A valine on one of the target's strands was the hub of this site: in the starting model, a strand of the binder ran alongside it and a helix leaned against it. The target was a bacterial cupin type-2 domain-containing protein, and the design an 85-residue minibinder. Nothing here was measured; every structure and outcome is a prediction.

Target sequence: MQTGNLFTGFSTPRKGETFETLLSRRNLVIERIVSSAELSPQKYQQVQDEWIALLKGTAILEVDGKTIELNTGDYLFLPANTPHTVKWTSHGALWLAVHVY

Starting binder sequence: DLAYERAKGFLALYAGDPDVKTSIERQGDNHFRLRFRMVKNGEPYNYQVIAPREKLSTPAKAKKIEGKYKKLVDKFIKEVKEIPQ

Backbone model:
């Protein structure tokens, strides 16, 4: 049995983002991401589906060419191979990411 | 770790392309994260594959899943290279 708390046990990096794997099992990977406000936007694409939730903070994404604003509590689904960029986040933005393959 | 070595072997297919940088990291006990990074017009482009260890556990399984991944990675690389300057 594994238990934990998504809101504790991390610190916000000065730059970029940090990633922590919370679960790696079968067809799932679950990770926690903490973003700084000092991001260098990069365009991402990936083979797997991804569901993400913003647990703390705010963010602006570009997904498949469209700008999306996320507030705390918002989530979105990124189908496989969907181009996306994190354009901006508040400092300490906290994400839960679920990858399905 | 044969699965890890097979994953590294897949990345090695791209070692001859100077525009493509690759990396691998373990993601828990059961997955590898493979990264393919390119820079075009000063912008970084990243393609990621979360590869399950189980799909790399035998040569036959690895050949099958690597064939699938190769099609997707090659498409990504082509699309980045085709971005106008």
């Amino acid at each position: 049995m594994q238990t934990g708390n998504l809101f504790t046990g991390f610190s916000t990096p000065r730059k970029g983002e940090t990633f922590e794997t919370l679960l790696s099992r079968r067809n799932l990977v679950i990770e926690r991401i903490v973003s700084s406000a000092e991001l260098s936007p990069q365009k991402y694409q990936q083979v797997q589906d991804e569901w993400i939730a913003l647990l703390k903070g705010t963010a602006i994404l570009e997904v498949d060419g469209k700008t999306i604003e996320l507030n705390t509590g918002d989530y979105l689904f990124l189908p496989a191979n969907t181009p996306h960029t994190v354009k901006w986040t508040s400092h300490g933005a906290l994400w839960l990411a679920v990858h399905v393959y | 770790d044969l699965a890890y070595e097979r994953a590294k072997g897949f990345l090695a297919l791209y070692a001859g392309d100077p525009d493509v940088k690759t990396s691998i990291e373990r993601q828990g006990d059961n997955h590898f994260r493979l990264r393919f990074r390119m820079v075009k017009n000063g912008e970084p482009y990243n393609y990621q594959v979360i590869a399950p260890r189980e799909k790399l556990s035998t040569p036959a399984k690895a050949k099958k899943i690597e064939g699938k991944y190769k099609k997707l990675v090659d498409k990504f690389i082509k699309e980045v290279k085709e971005i106008p300057q």

The binder's third strand paired, backbone to backbone, with target Lys43, Gln45 and that valine, Val47. Its first and second strands reached a neighbouring patch around target Ser24, Val29 and Glu31. All substitutions below were in the binder, and each mutant was compared with the parent, meaning the best design up to that point.

## Mutant 1: Tyr47 to Lys

Changing Tyr47 to Lys in the third strand was expected to give a weaker binder. The tyrosine had lain across target Gln45, Gln46, Val47 and Asn81 and hydrogen-bonded to Asn81. The mutant could not be placed reliably on the target, perhaps because a thin, flexible lysine cannot replace a broad ring.

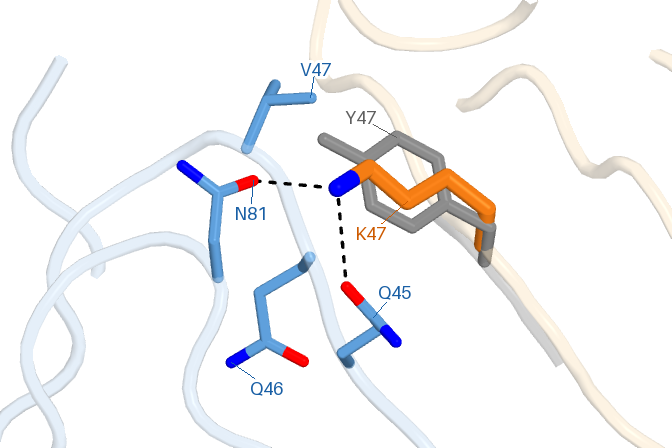
Tyr47 to Lys, with the old side chain gray, the new one orange, and target Gln45, Gln46, Val47 and Asn81 blue. Each close-up shows one of several predicted models, with close polar atoms joined by dashes; the text counts only contacts that most of the models share.

## Mutant 2: His31 to Trp

With His31 to Trp, in the second strand, expected binding was about the same, and histidine stayed. It had hydrogen-bonded to target Ser24, Tyr101 and the Arg26 backbone. Tryptophan instead bonded to target Thr21 and rested against Val29 and Glu31. Binder Gln27 lost most of its contacts while Ile50 reached target Tyr101, so gains and losses may have cancelled.

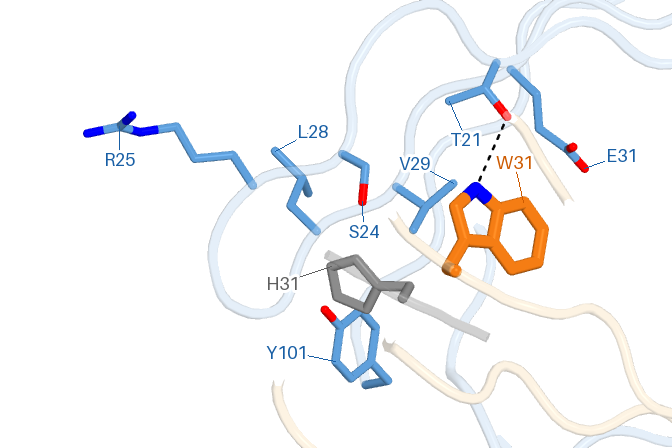
His31 to Trp among target residues including Thr21, Ser24, Val29, Glu31 and Tyr101.

## Mutant 3: Asp29 to Leu

The loop substitution Asp29 to Leu made no real difference to predicted binding and was not kept. Both side chains only grazed target Ser24, which probably left the hydrophobic leucine with little to bury itself against.

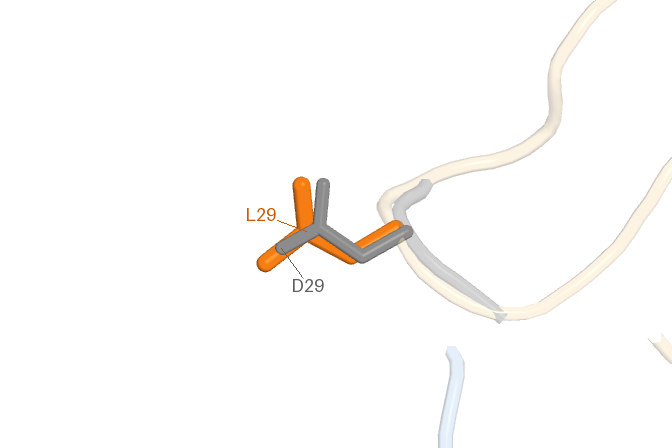
Asp29 to Leu, with no target residue near enough to draw.

## Mutant 4: Asn46 to Lys

A weaker binder was expected from Asn46 to Lys. Sitting within the paired strand, the asparagine had made backbone hydrogen bonds with target Lys43 and Gln45, bonded to Gln42 and touched Tyr44. The lysine version gave no trustworthy complex; a long, charged chain may have fitted poorly so close to the pairing.

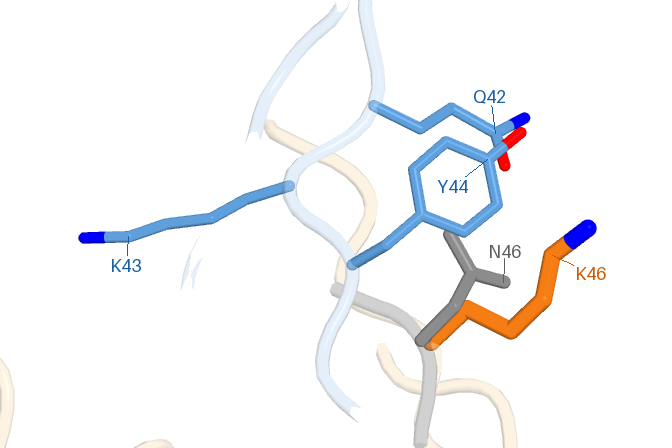
Asn46 to Lys beside target Gln42, Lys43 and Tyr44.

## Mutant 5: Asn46 to Arg

The Asn46 to Arg mutant was also expected to bind more weakly. Its position on the target was uncertain, so no new contacts could be read. Arginine has plenty of hydrogen-bond donors, but like lysine it was plausibly too long for the space asparagine filled by target Gln42 and Tyr44.

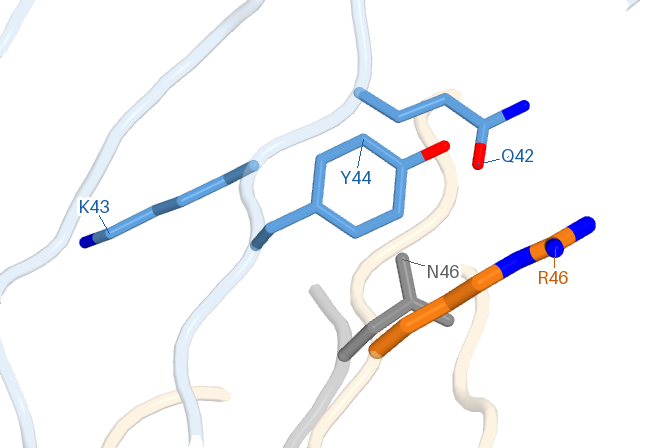
Asn46 to Arg beside target Gln42, Lys43 and Tyr44.

## Mutant 6: Tyr47 to Val and Val49 to Leu

Together, Tyr47 to Val and Val49 to Leu were expected to make a weaker binder. Both original third-strand residues had touched target Val47, and no dependable arrangement emerged without them. Losing the ring and its hydrogen bond to target Asn81 was a likely cause, though the larger leucine could have contributed.

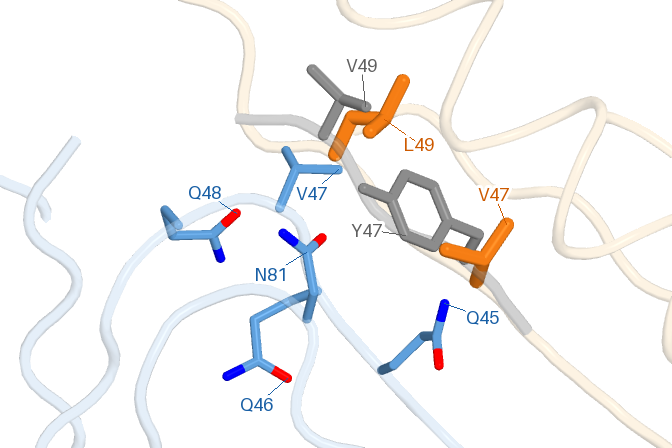
Tyr47 to Val and Val49 to Leu, with target Gln45, Gln46, Val47, Gln48 and Asn81.

## Mutant 7: Ile50 to Leu

Ile50 to Leu, further along the third strand, left expected binding roughly unchanged, and the parent stood. Leucine met the same target residues as isoleucine, Val29, Gln48 and His99, as suits a hydrophobic side chain of equal size. Nearby, binder Gln27 traded its packing against target Thr21 for a hydrogen bond.

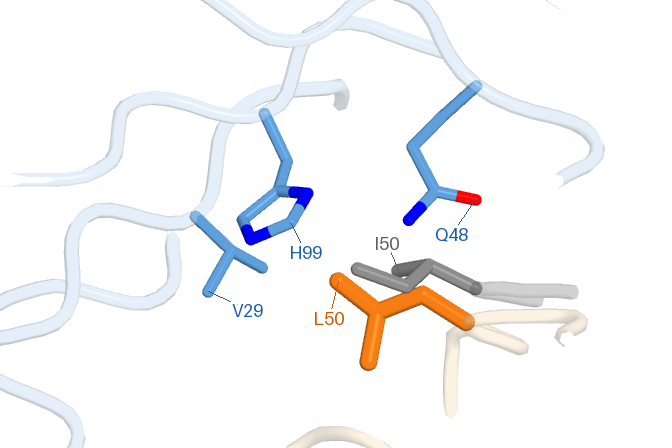
Ile50 to Leu with target Val29, Gln48 and His99.

## Mutant 8: Gln27 to Asn and Asn46 to Val

The mutant combining Gln27 to Asn with Asn46 to Val was expected to be a stronger binder and became the parent. Val46 preserved the backbone pairing and nestled against target Gln42 and Tyr44, while binder Gln48 gained contacts with target Tyr44 and Gln46. In the first strand, Asn27 only brushed target Thr21, giving up glutamine's contacts with Ser24, Val29 and Glu31.

Valine is compact and favors strand geometry, so it may have steadied the pairing. Neither substitution was made alone, however, and the gain belonged to the pair.

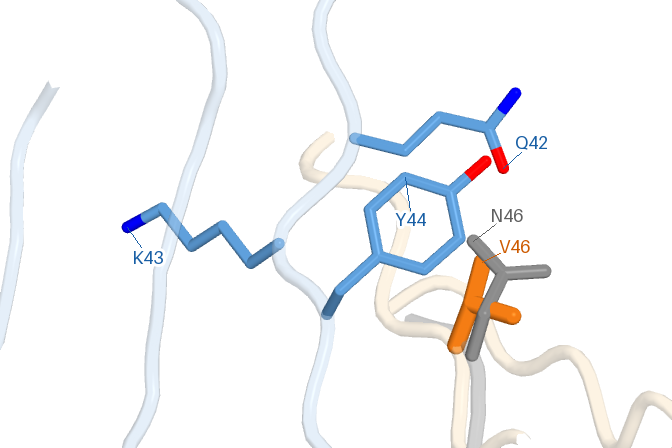
Asn46 to Val with target Gln42, Lys43 and Tyr44.

## Mutant 9: Arg33 to Phe and Tyr47 to Ser

Pairing Arg33 to Phe with Tyr47 to Ser was expected to yield a far weaker binder. No reliable complex was found. Phenylalanine could not reproduce the salt bridge from second-strand Arg33 to target Glu31, and serine was presumably too small to cover target Gln45 and Gln46 or reach Asn81. Either loss could have mattered.

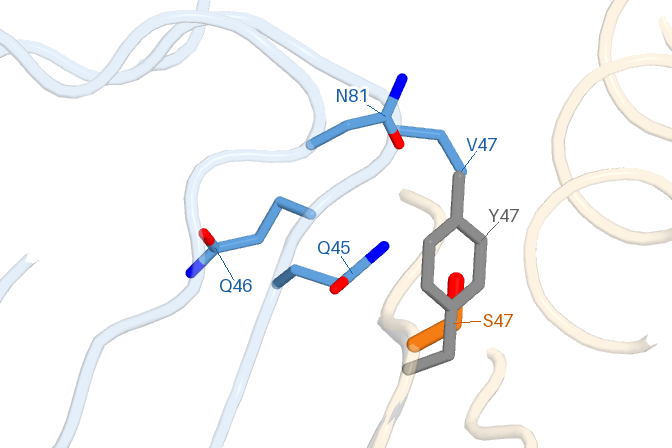
Tyr47 to Ser with target Gln45, Gln46, Val47 and Asn81.

## Mutant 10: Val49 to Tyr and Ile50 to Thr

Predicted binding fell sharply with Val49 to Tyr plus Ile50 to Thr. In the parent, Val49 touched target Val47, and Ile50 sat among target Val29, Gln48, His99 and Tyr101. The mutant had no convincing placement. Tyrosine may have crowded the first spot, while threonine offered less hydrophobic surface at the second.

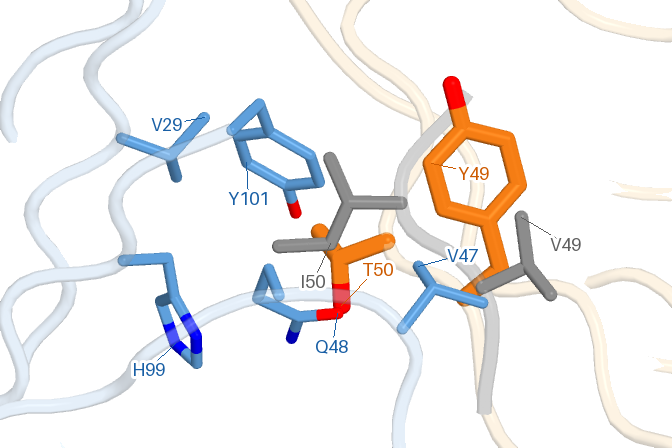
Val49 to Tyr and Ile50 to Thr, with target Val29, Val47, Gln48, His99 and Tyr101.

## Mutant 11: His31 to Trp

On this parent, His31 to Trp was expected to be a weaker binder. Both rings touched target Val29, but tryptophan lost the hydrogen bond to Ser24. Unlike in mutant 2, it found no replacement at target Thr21, which may explain why the same substitution now carried a cost.

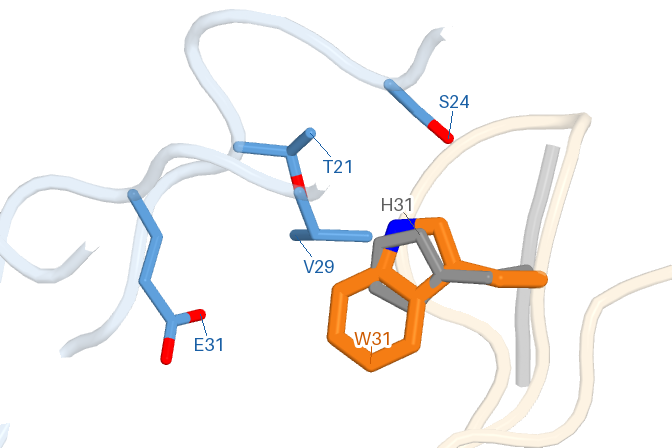
His31 to Trp with target Thr21, Ser24, Val29 and Glu31.

## Mutant 12: Val46 to Leu

Val46 to Leu was expected to make a much weaker binder. Valine had fitted against target Gln42 and Tyr44, whereas the leucine mutant could not be positioned with confidence. Leucine is longer and branches further from the backbone. Together with lysine and arginine, it suggested that compact shape mattered here more than hydrophobicity alone.

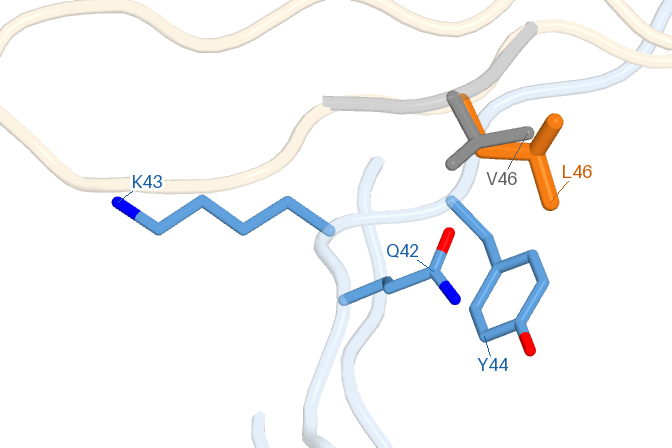
Val46 to Leu next to target Gln42, Lys43 and Tyr44.

## Mutant 13: Asn27 to Leu

Asn27 to Leu was expected to make a much stronger binder and was carried forward. Where asparagine had hardly reached target Thr21, leucine lay against Val29 and made a backbone hydrogen bond to Ser24. Binder His31 also gained a backbone bond to that serine.

Covering the target's valine with a nonpolar side chain probably helped seat this side of the binder's sheet. That apparently outweighed the contacts lost between binder Gln48 and target Tyr44, and between binder Ile50 and target Tyr101.

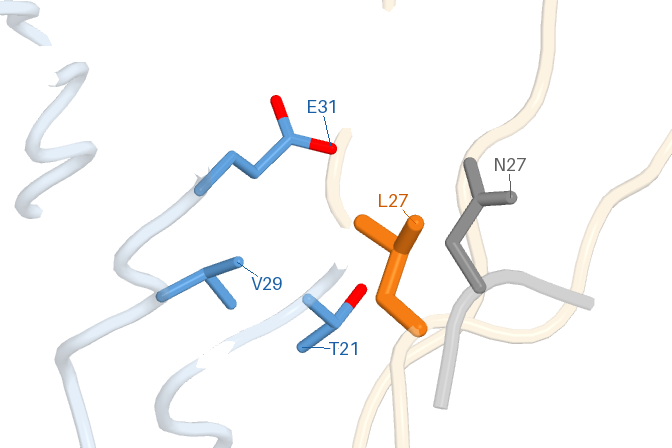
Asn27 to Leu with target Thr21, Val29 and Glu31.

## Mutant 14: Phe76 to Trp

With Phe76 to Trp in the third helix, the design was expected to be a stronger binder, and it took over as parent. Phenylalanine had only skimmed target Gln45, and the larger indole appeared to close the gap. Elsewhere, binder Arg37 gained a hydrogen bond to target Gln42, and binder Glu43 a salt bridge with target Lys43, so part of the benefit may have been indirect.

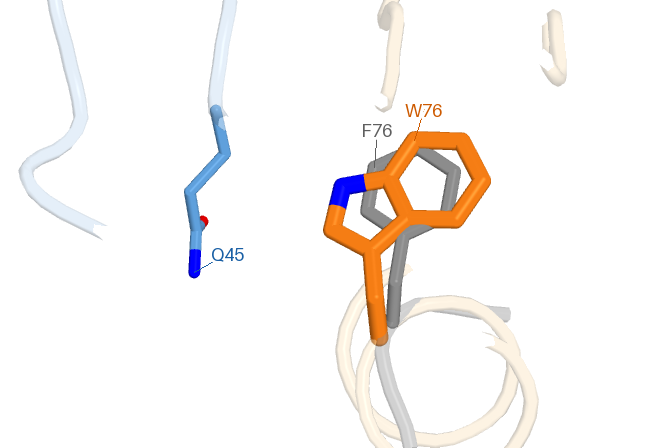
Phe76 to Trp beside target Gln45.

## Mutant 15: Arg37 to Leu and Pro52 to Trp

For Arg37 to Leu with Pro52 to Trp, the expectation was a far weaker binder. In the second strand, Leu37 lost the hydrogen bond to target Gln42. In the third, Trp52 kept proline's contact with target Tyr101 and added Arg26, but binder Leu27 and Asn30 lost their hydrogen bonds to target Ser24. The bulky ring may have pushed that region away, although the two substitutions could not be separated.

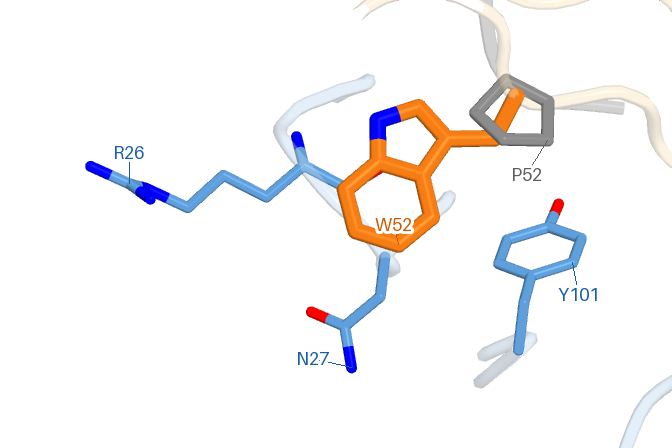
Pro52 to Trp with the target's Arg26, Asn27 and Tyr101.

## Mutant 16: Leu27 to Val and Arg37 to Asn

Combining Leu27 to Val and Arg37 to Asn weakened the expected binding. Val27 still engaged target Val29 and Ser24 and added Thr21, but Asn37 scarcely reached target Gln42, and binder Ile50 lost touch with target His99. The missing arginine hydrogen bond and a shift in packing were both plausible causes.

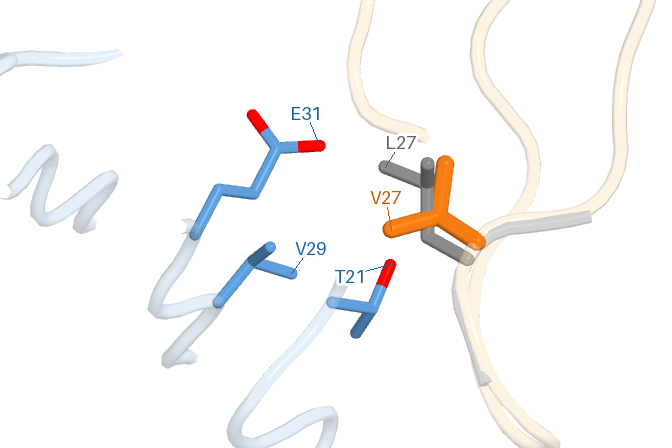
Leu27 to Val with target Thr21, Val29 and Glu31.

## Mutant 17: Ile50 to Leu

Made on the current parent, Ile50 to Leu was expected to bind about equally well, and isoleucine remained. Leucine still touched target Gln48 but lost the backbone hydrogen bond to it, and exchanged His99 for Val29 and Tyr101. As in mutant 7, this patch seemed to accept either isomer.

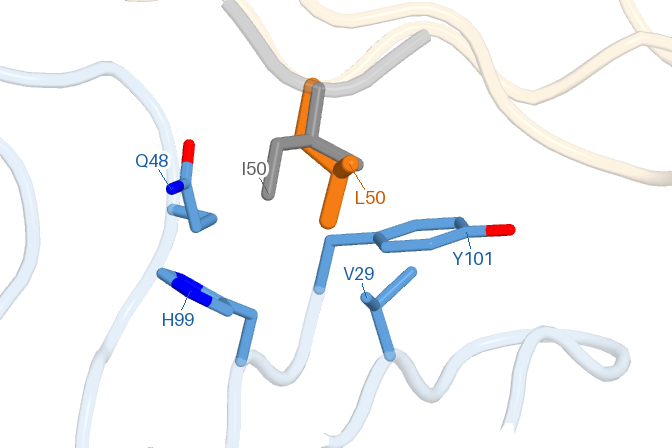
Ile50 to Leu among target Val29, Gln48, His99 and Tyr101.

## Mutant 18: Val49 to Asp

The Val49 to Asp mutant was expected to be a weaker binder. Aspartate still touched target Val47, but that put a charge against a nonpolar side chain, and aspartate is also a poor strand former. Either could have hurt. Despite some new packing nearby, binder Ile50 lost its backbone bond to target Gln48, and binder Leu27 slipped off target Val29.

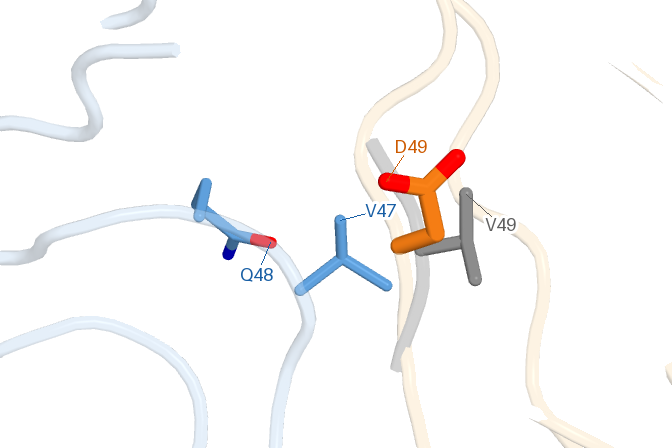
Val49 to Asp beside target Val47 and Gln48.

## Mutant 19: Ile50 to Thr

Changing Ile50 to Thr lowered the predicted binding strength. Threonine touched target Tyr101 in place of Gln48 and His99, and binder Leu72 came away from target Val47. Since leucine had been tolerated, threonine's smaller size and polar hydroxyl were the likely problems.

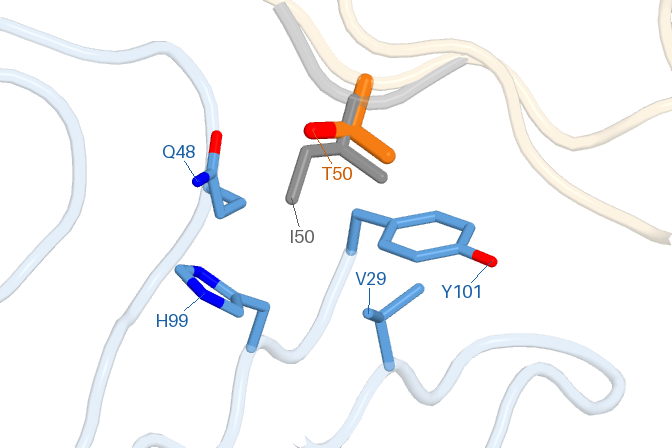
Ile50 to Thr among target Val29, Gln48, His99 and Tyr101.

## The best design and what the target wanted

Mutant 14 was the best overall and was expected to be a far stronger binder than the start. It carried Gln27 to Leu, Asn46 to Val and Phe76 to Trp, and its interface was modelled with confidence.

Final binder sequence: DLAYERAKGFLALYAGDPDVKTSIERLGDNHFRLRFRMVKNGEPYVYQVIAPREKLSTPAKAKKIEGKYKKLVDKWIKEVKEIPQ

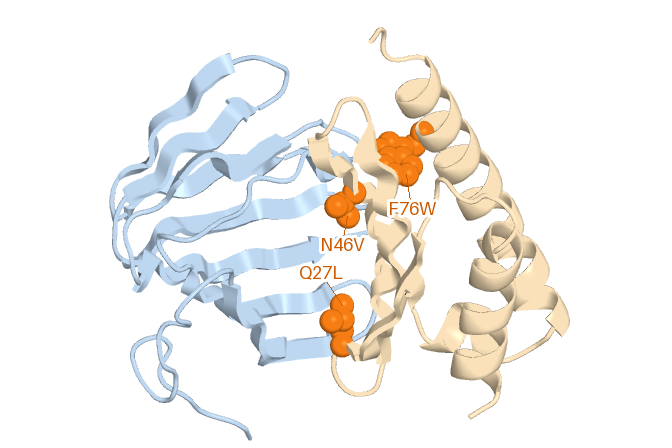
The final complex, with the target pale blue, the binder pale orange, and side chains that differ from the start as orange spheres.

The predictions favored a binder strand paired with target Lys43 through Val47. Along it, they preferred a compact valine at position 46, a tyrosine at 47 reaching target Asn81, a small nonpolar residue at 49 against target Val47, and isoleucine or leucine at 50. Around that strand, they favored Leu27 over target Val29, His31 bonded to target Ser24, and Trp76 against target Gln45. Binder Arg33 and Arg37 supplied polar links to target Glu31 and Gln42, though neither was changed alone.

The predictions argued against longer side chains at 46, losing the ring at 47, a negative charge at 49 and a small polar residue at 50. Tryptophan was no general remedy either: it helped at 76, where there seemed to be a gap, but brought no gain at 31, and the design carrying it at 52 lost hydrogen bonds to target Ser24.